Client: Which surface of the target does this antibody Fv cover?

Consultant: A glutamate-rich helix and its flanking loops, on a helix-turn-helix protein from Bacteroidota. All structures and binding effects here are computed and would need confirming by experiment.

Client: Here is the target: MTPISIKDIKLEIGELIRLRRKQQHLSQEELAEKMGVSRMTIQKLEAGKNATVDTLLKALRQFDLLEHFKEMVDNQKNSQSYPSLY

And the starting Fv: VH: EVQLVESGGGLVKPGGSLRLSCAASGFTLSNEYINWVRQAPGKGLEWVGRIVPKKDGGPTDYAAPVKGRFTISRDDSKNTLYLQMNSLKSEDTAVYYCTTRGDHGTTDYYKRYWGQGTLVTVSS VL: QSVLTQPPSVSGAPGQRVTISCTGSSSNYGFGGNVYWYQQLPGTAPKLIIYGNSNRQSGVPDRFSASKSGPSASLAITGLQAEDEADYYCQSWDGSSPVSRVFGTGTKVTVL

The predicted pose of the binder on its target:
Amino acid sequence: MTPISIKDIKLEIGELIRLRRKQQHLSQEELAEKMGVSRMTIQKLEAGKNATVDTLLKALRQFDLLEHFKEMVDNQKNSQSYPSLY
Amino acid sequence: EVQLVESGGGLVKPGGSLRLSCAASGFTLSNEYINWVRQAPGKGLEWVGRIVPKKDGGPTDYAAPVKGRFTISRDDSKNTLYLQMNSLKSEDTAVYYCTTRGDHGTTDYYKRYWGQGTLVTVSS
Amino acid sequence: QSVLTQPPSVSGAPGQRVTISCTGSSSNYGFGGNVYWYQQLPGTAPKLIIYGNSNRQSGVPDRFSASKSGPSASLAITGLQAEDEADYYCQSWDGSSPVSRVFGTGTKVTVL
């Protein structure tokens, strides 16, 4: 199956955040404290529930993934500027 | 009501040991992260270390100046946190606080609870 | 090692505005997490007054406000009152040690 499910991606993101949080010895409440969100927000994010873009980006920053995300965005913007003349 | 009470402070010579207690009431201590913070007389606040909730494995982490000398533990049956301090130095002289957020509703979500502190004096 | 630098003291007359800076000196974005502010009255344990960069804790007067921009954070007290005379600390995390909390160097507010 070629299509990637949005639900599956949310679950994988949630699992990644949970694993990184535990690797850093952080409780859900401590991660929430660092990110400026509620513990419930972290719980929903780790469970693969809907999250705002702002919440997702804050989590990526917390685990040093924000630069990778920005690189992906920048690379796609450069692809859009690819000349059609070739 | 959430309450934290530190005890066990006193006078100790350099190289000595002391165990501080932080007795908790109004919440289950093993469900929360708990920090130790110290303040040398006339000086600012300094983080010492903390313990993670039991459900998250209960790891401990420490500030560099105390790592290897201080150990945080808890006794769930007594709802009490301990700070074991070994190889004490004059630089460890401070009032020691335990602090936690406790479990709360939305407006009190970030509330912090502090004990009254217990004084440790390390002097020859 | 992360250091959160605050001025040692600030002062103002009753009714005036004072501002306390908190500057991160290391790590990504100047701070390893959001900035919290504590008030410590003489002889007492610290009390949280601002959480999550800019939110007042329950029971804190609206004359207290805070903000964070890049490596800098600020606490402002308007309508200064005698009861505001205290030590104030910012708190965040070490950018390179995710669990390590860092307090600012502390600022004594004096009401003239």

Consultant: H: and L: mark the binder's heavy and light chains, each numbered sequentially. Target residues have no prefix.

Client: What happens with H:R101T and L:G95D?

Consultant: The design ranks far worse than the start. H:R101 originally rests against E29, while L:G95 has no stable contact. No reliable pose emerges, so neither change can be singled out.

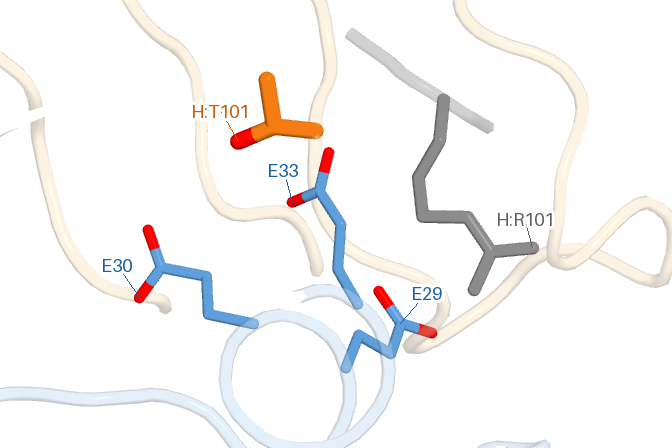
H:R101T overlaid on the earlier pose near E29, E30 and E33, with the old side chain gray, the new orange and target residues blue. Throughout, dashed lines are the polar contacts of just the one model drawn; the text counts only contacts that most of the models share.

Client: And H:Y109I with L:N34Y?

Consultant: The modelled interface deteriorates. L:Y34 adds packing and a hydrogen bond to K58. In CDR-H3, however, isoleucine touches only V37, whereas H:Y109 lay against S38 and R39 and hydrogen-bonded to the R39 backbone. That loss may outweigh the gain.

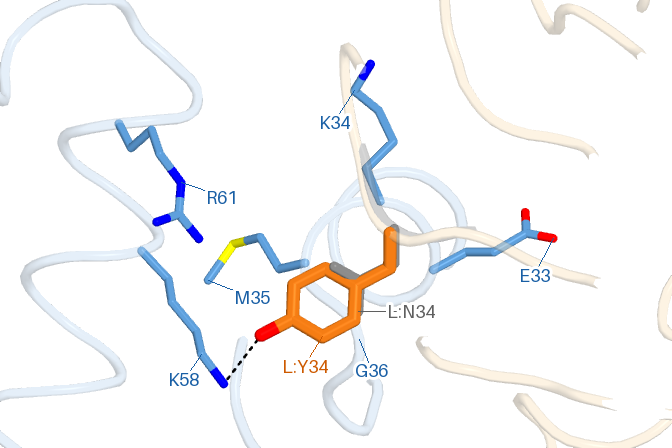
L:N34Y beside K34, M35, G36 and K58.

Client: What about H:R50K, H:Y109F and L:G32M?

Consultant: Together they are predicted to be deleterious. Lysine preserves the E30 salt bridge, but phenylalanine, lacking a hydroxyl, loses the R39 hydrogen bond. L:M32 gives up glycine's backbone bond to K34, and the pose shifts.

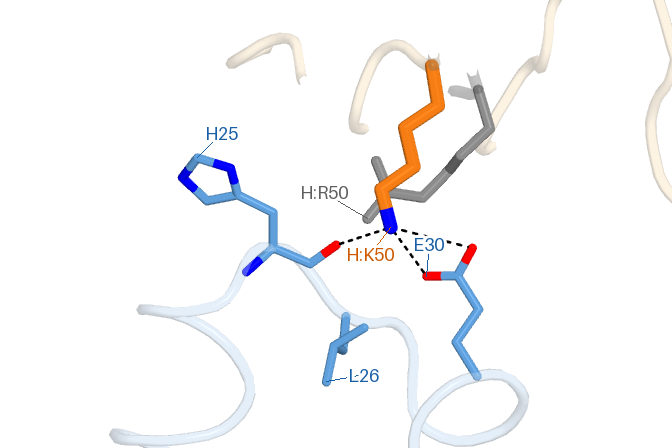
H:R50K beside H25, L26 and E30.

Client: How do H:P53R, H:Y110I and L:N34L fare?

Consultant: They rank worse. Proline's contact with S27 gives way to a positive charge near R39, probably repulsive, and H:I110 drops the hydrogen bond to the V37 backbone. L:L34 keeps its backbone bond to K34 and adds contact with M35.

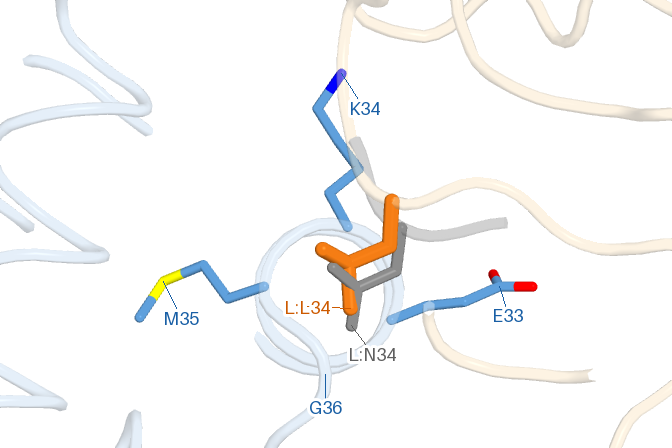
L:N34L beside K34, M35 and G36.

Client: H:D56F with L:Y29W?

Consultant: That is predicted to be strongly deleterious, with no dependable pose. Phenylalanine cannot reproduce the salt bridge from H:D56 to R21, and tryptophan might disturb packing against R61.

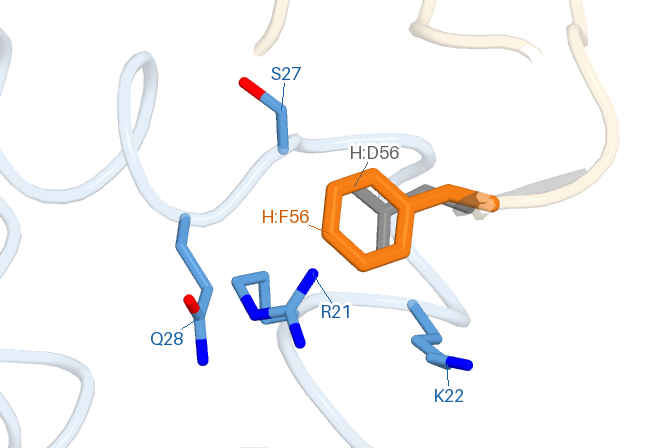
H:D56F overlaid on the earlier pose near R21 and S27.

Client: What do H:E32Y and H:Y33F do in CDR-H1?

Consultant: The design ranks worse. H:Y32 removes a negative charge near E29 but only grazes it. H:F33 still lies against E29 and E30, yet loses tyrosine's hydrogen bond to E33, a possible cost on so polar a surface.

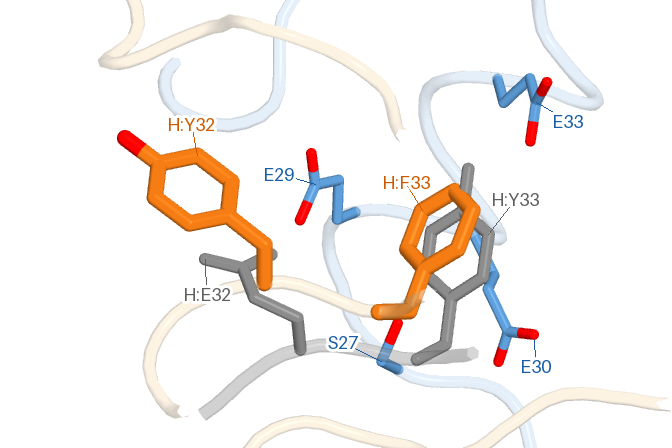
H:E32Y and H:Y33F beside E29, E30 and E33.

Client: And H:Y33N, L:N34Q and L:V99T?

Consultant: The modelled interface improves, making this the current lead. H:N33 also forgoes the E33 bond, but its amide finds S27. The longer L:Q34 keeps the K34 backbone bond and lies along K34, M35 and G36, while L:T99 retains contact with L26. The credit cannot be divided among them.

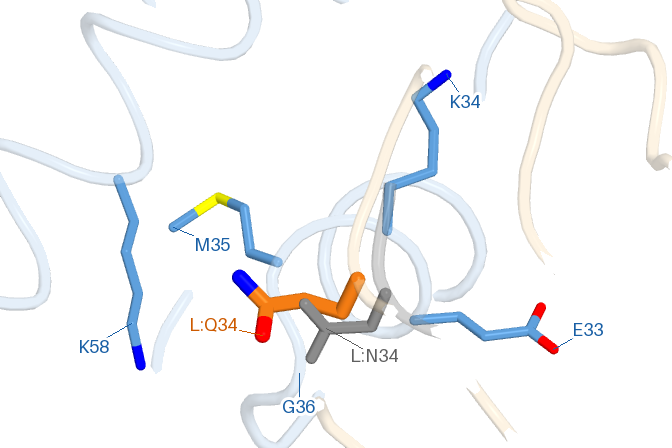
L:N34Q beside K34, M35 and G36.

Client: From there, H:Y110S and L:G32D?

Consultant: The pair is predicted to be beneficial and joins the current lead. In CDR-L1, glycine offered K34 only a backbone bond; aspartate forms a salt bridge with it and hydrogen-bonds to Q62. That plausibly outweighs serine's loss of the contacts H:Y110 made with V37 and S38.

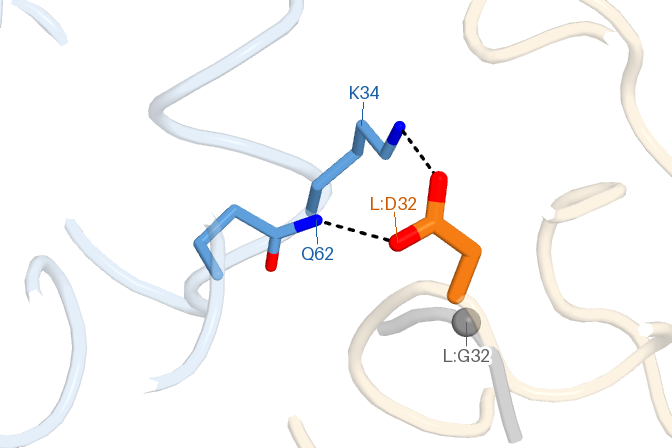
L:G32D beside K34 and Q62.

Client: What about H:G105W and L:P98L?

Consultant: They rank far worse than the current lead. Neither residue at H:105 engages the target consistently. Leucine still touches Q24 but loses proline's backbone bond to K34, perhaps because the rigid ring helped shape CDR-L3.

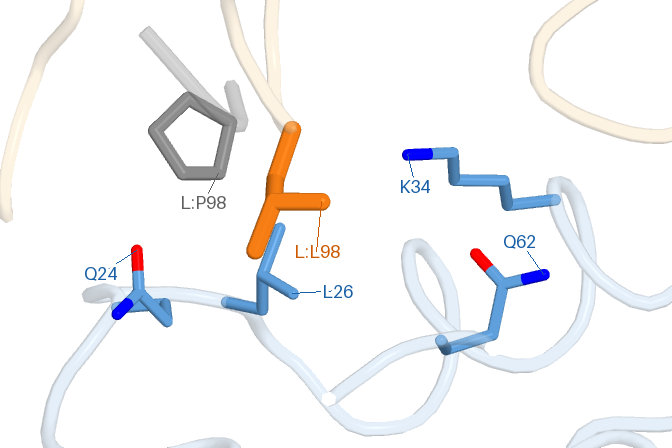
L:P98L beside Q24, L26 and K34.

Client: H:Y109G with L:D32E?

Consultant: The modelled interface deteriorates. Glycine abandons the ring's packing along G36, V37 and S38. Glutamate keeps the K34 salt bridge but loses the Q62 hydrogen bonds, suggesting that length matters as well as charge.

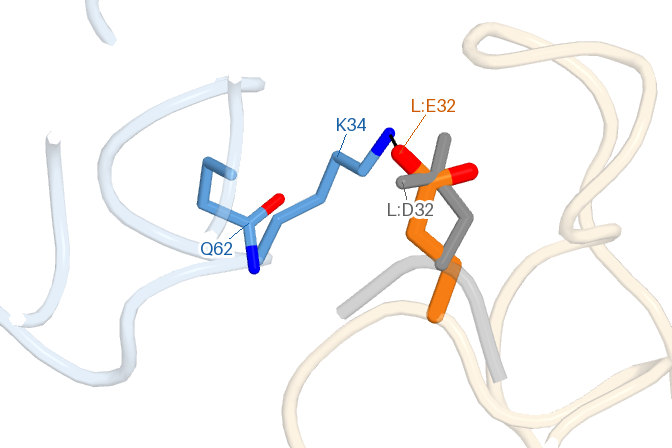
L:D32E beside K34 and Q62.

Client: How about L:Y36N and L:T99V?

Consultant: This design ranks better and becomes the current lead. The contacts don't explain why: L:N36 only brushes E33, losing tyrosine's packing and hydrogen bond there, and the restored L:V99 trades threonine's H25 packing for glancing contacts.

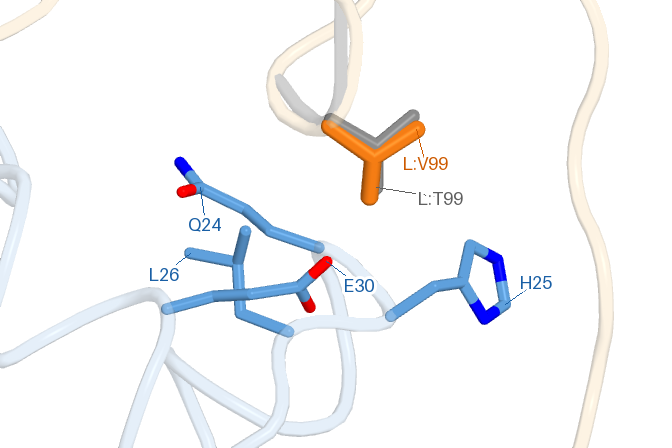
L:T99V beside Q24, H25, L26 and E30.

Client: And H:N33M, H:D56S and H:G102A?

Consultant: The modelled interface deteriorates sharply. In the current lead, H:N33 hydrogen-bonds to S27 and E30; nonpolar methionine merely rests against E30. That seems the likeliest cause, since the other positions have little or no target contact, though alanine could alter the loop.

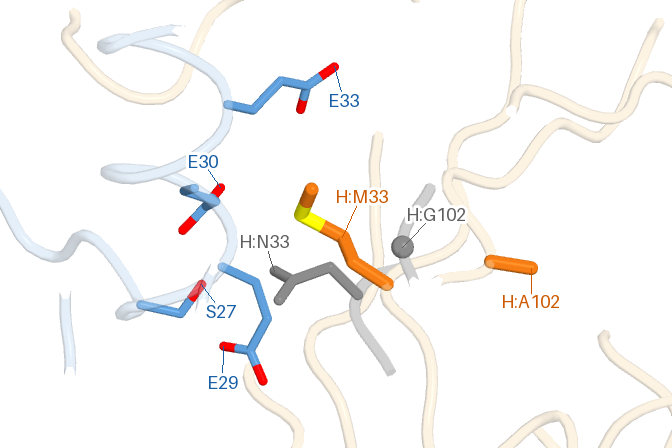
H:N33M and H:G102A with S27, E29, E30 and E33.

Client: What of H:R101Y and L:Q34F?

Consultant: They are predicted to be strongly deleterious. H:R101 formed a salt bridge with E29, lay against E33 and bonded to the V37 backbone; uncharged tyrosine only skims those glutamates. L:F34 loses the K34 backbone bond, and nearby L:D32 loses its bonds to K34 and Q62.

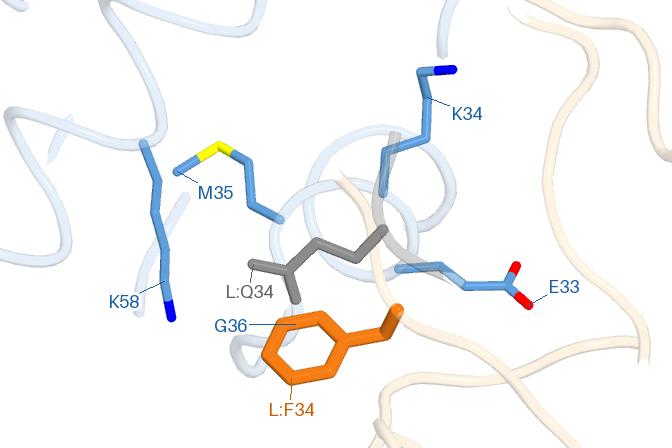
L:Q34F beside K34, M35 and G36.

Client: H:D56S with H:G102D?

Consultant: That ranks worse. Serine loses a faint S27 contact, and H:102 still has no stable partner. The effect may be indirect, as H:Y109 comes away from V37 and S38.

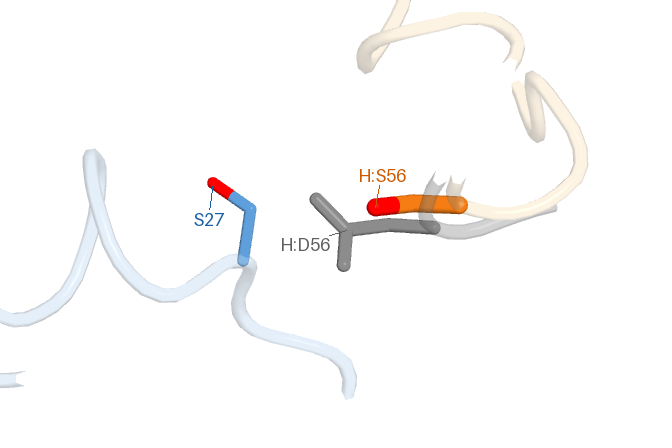
H:D56S near S27.

Client: How do H:R50W and L:Y51W compare?

Consultant: The design ranks far worse and yields no trustworthy pose. H:R50 paired with E30 and bonded to the H25 backbone, whereas framework residue L:Y51 only grazed G36. Losing the salt bridge or adding bulk could be responsible.

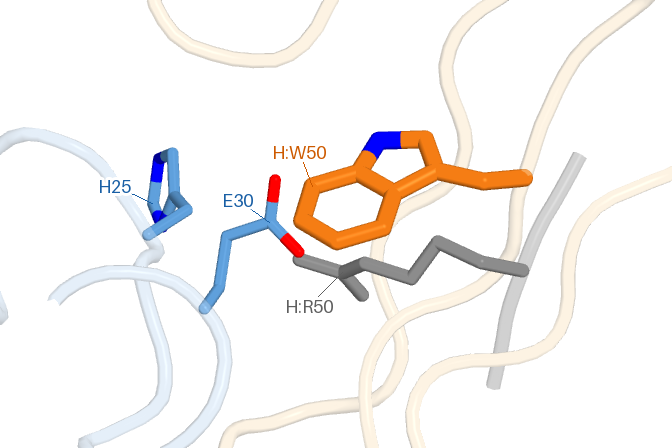
H:R50W with H25 and E30.

Client: And H:D56E, H:R101S and L:D32F?

Consultant: The combination is predicted to be highly deleterious. H:E56 gains a salt bridge to R21, but short H:S101 loses the one to E29, and L:F32 loses the bonds to K34 and Q62. The new pairing apparently cannot compensate.

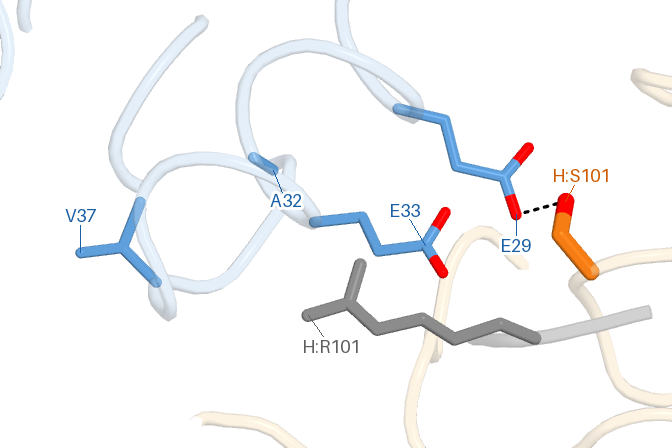
H:R101S beside E29, E33 and V37.

Client: Which design is best overall?

Consultant: The one carrying H:Y33N, H:Y110S, L:G32D, L:N34Q and L:Y36N. It ranks far better than the start, and its predicted interface is moderately confident. Its sequence is: VH: EVQLVESGGGLVKPGGSLRLSCAASGFTLSNENINWVRQAPGKGLEWVGRIVPKKDGGPTDYAAPVKGRFTISRDDSKNTLYLQMNSLKSEDTAVYYCTTRGDHGTTDYSKRYWGQGTLVTVSS VL: QSVLTQPPSVSGAPGQRVTISCTGSSSNYGFDGQVNWYQQLPGTAPKLIIYGNSNRQSGVPDRFSASKSGPSASLAITGLQAEDEADYYCQSWDGSSPVSRVFGTGTKVTVL

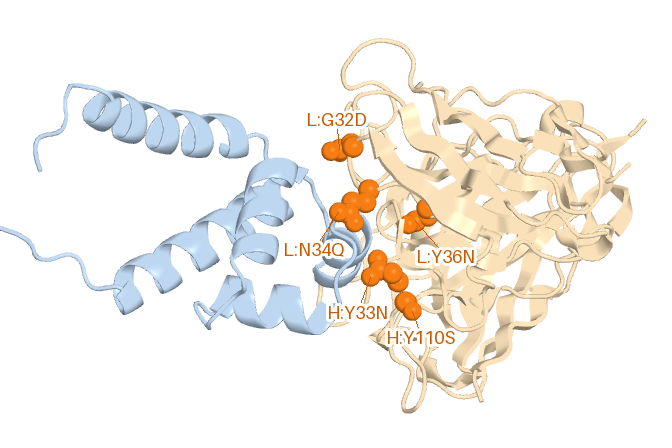
The final complex, with the target pale blue, the binder pale orange and changed side chains as orange spheres.

Client: So what does this target want from a binder?

Consultant: The predictions favor complementary charges along the helix: H:R50 facing E30, H:R101 facing E29, H:R112 and L:R101 facing E33, and the short acid L:D32 reaching K34 and Q62. They also favor amides, with H:N33 bonding to S27 and E30 and L:Q34 lying against M35. Rings supply further packing: H:Y109 on V37 and S38, L:W93 on E33 and K34, and L:P98 on Q24.

Designs rank worse when they replace H:R50, H:R101, H:Y109 or L:P98, put a nonpolar side chain at H:33 or L:32, or bring a positive charge near R39. Because the changes came in groups, each of these preferences remains an inference.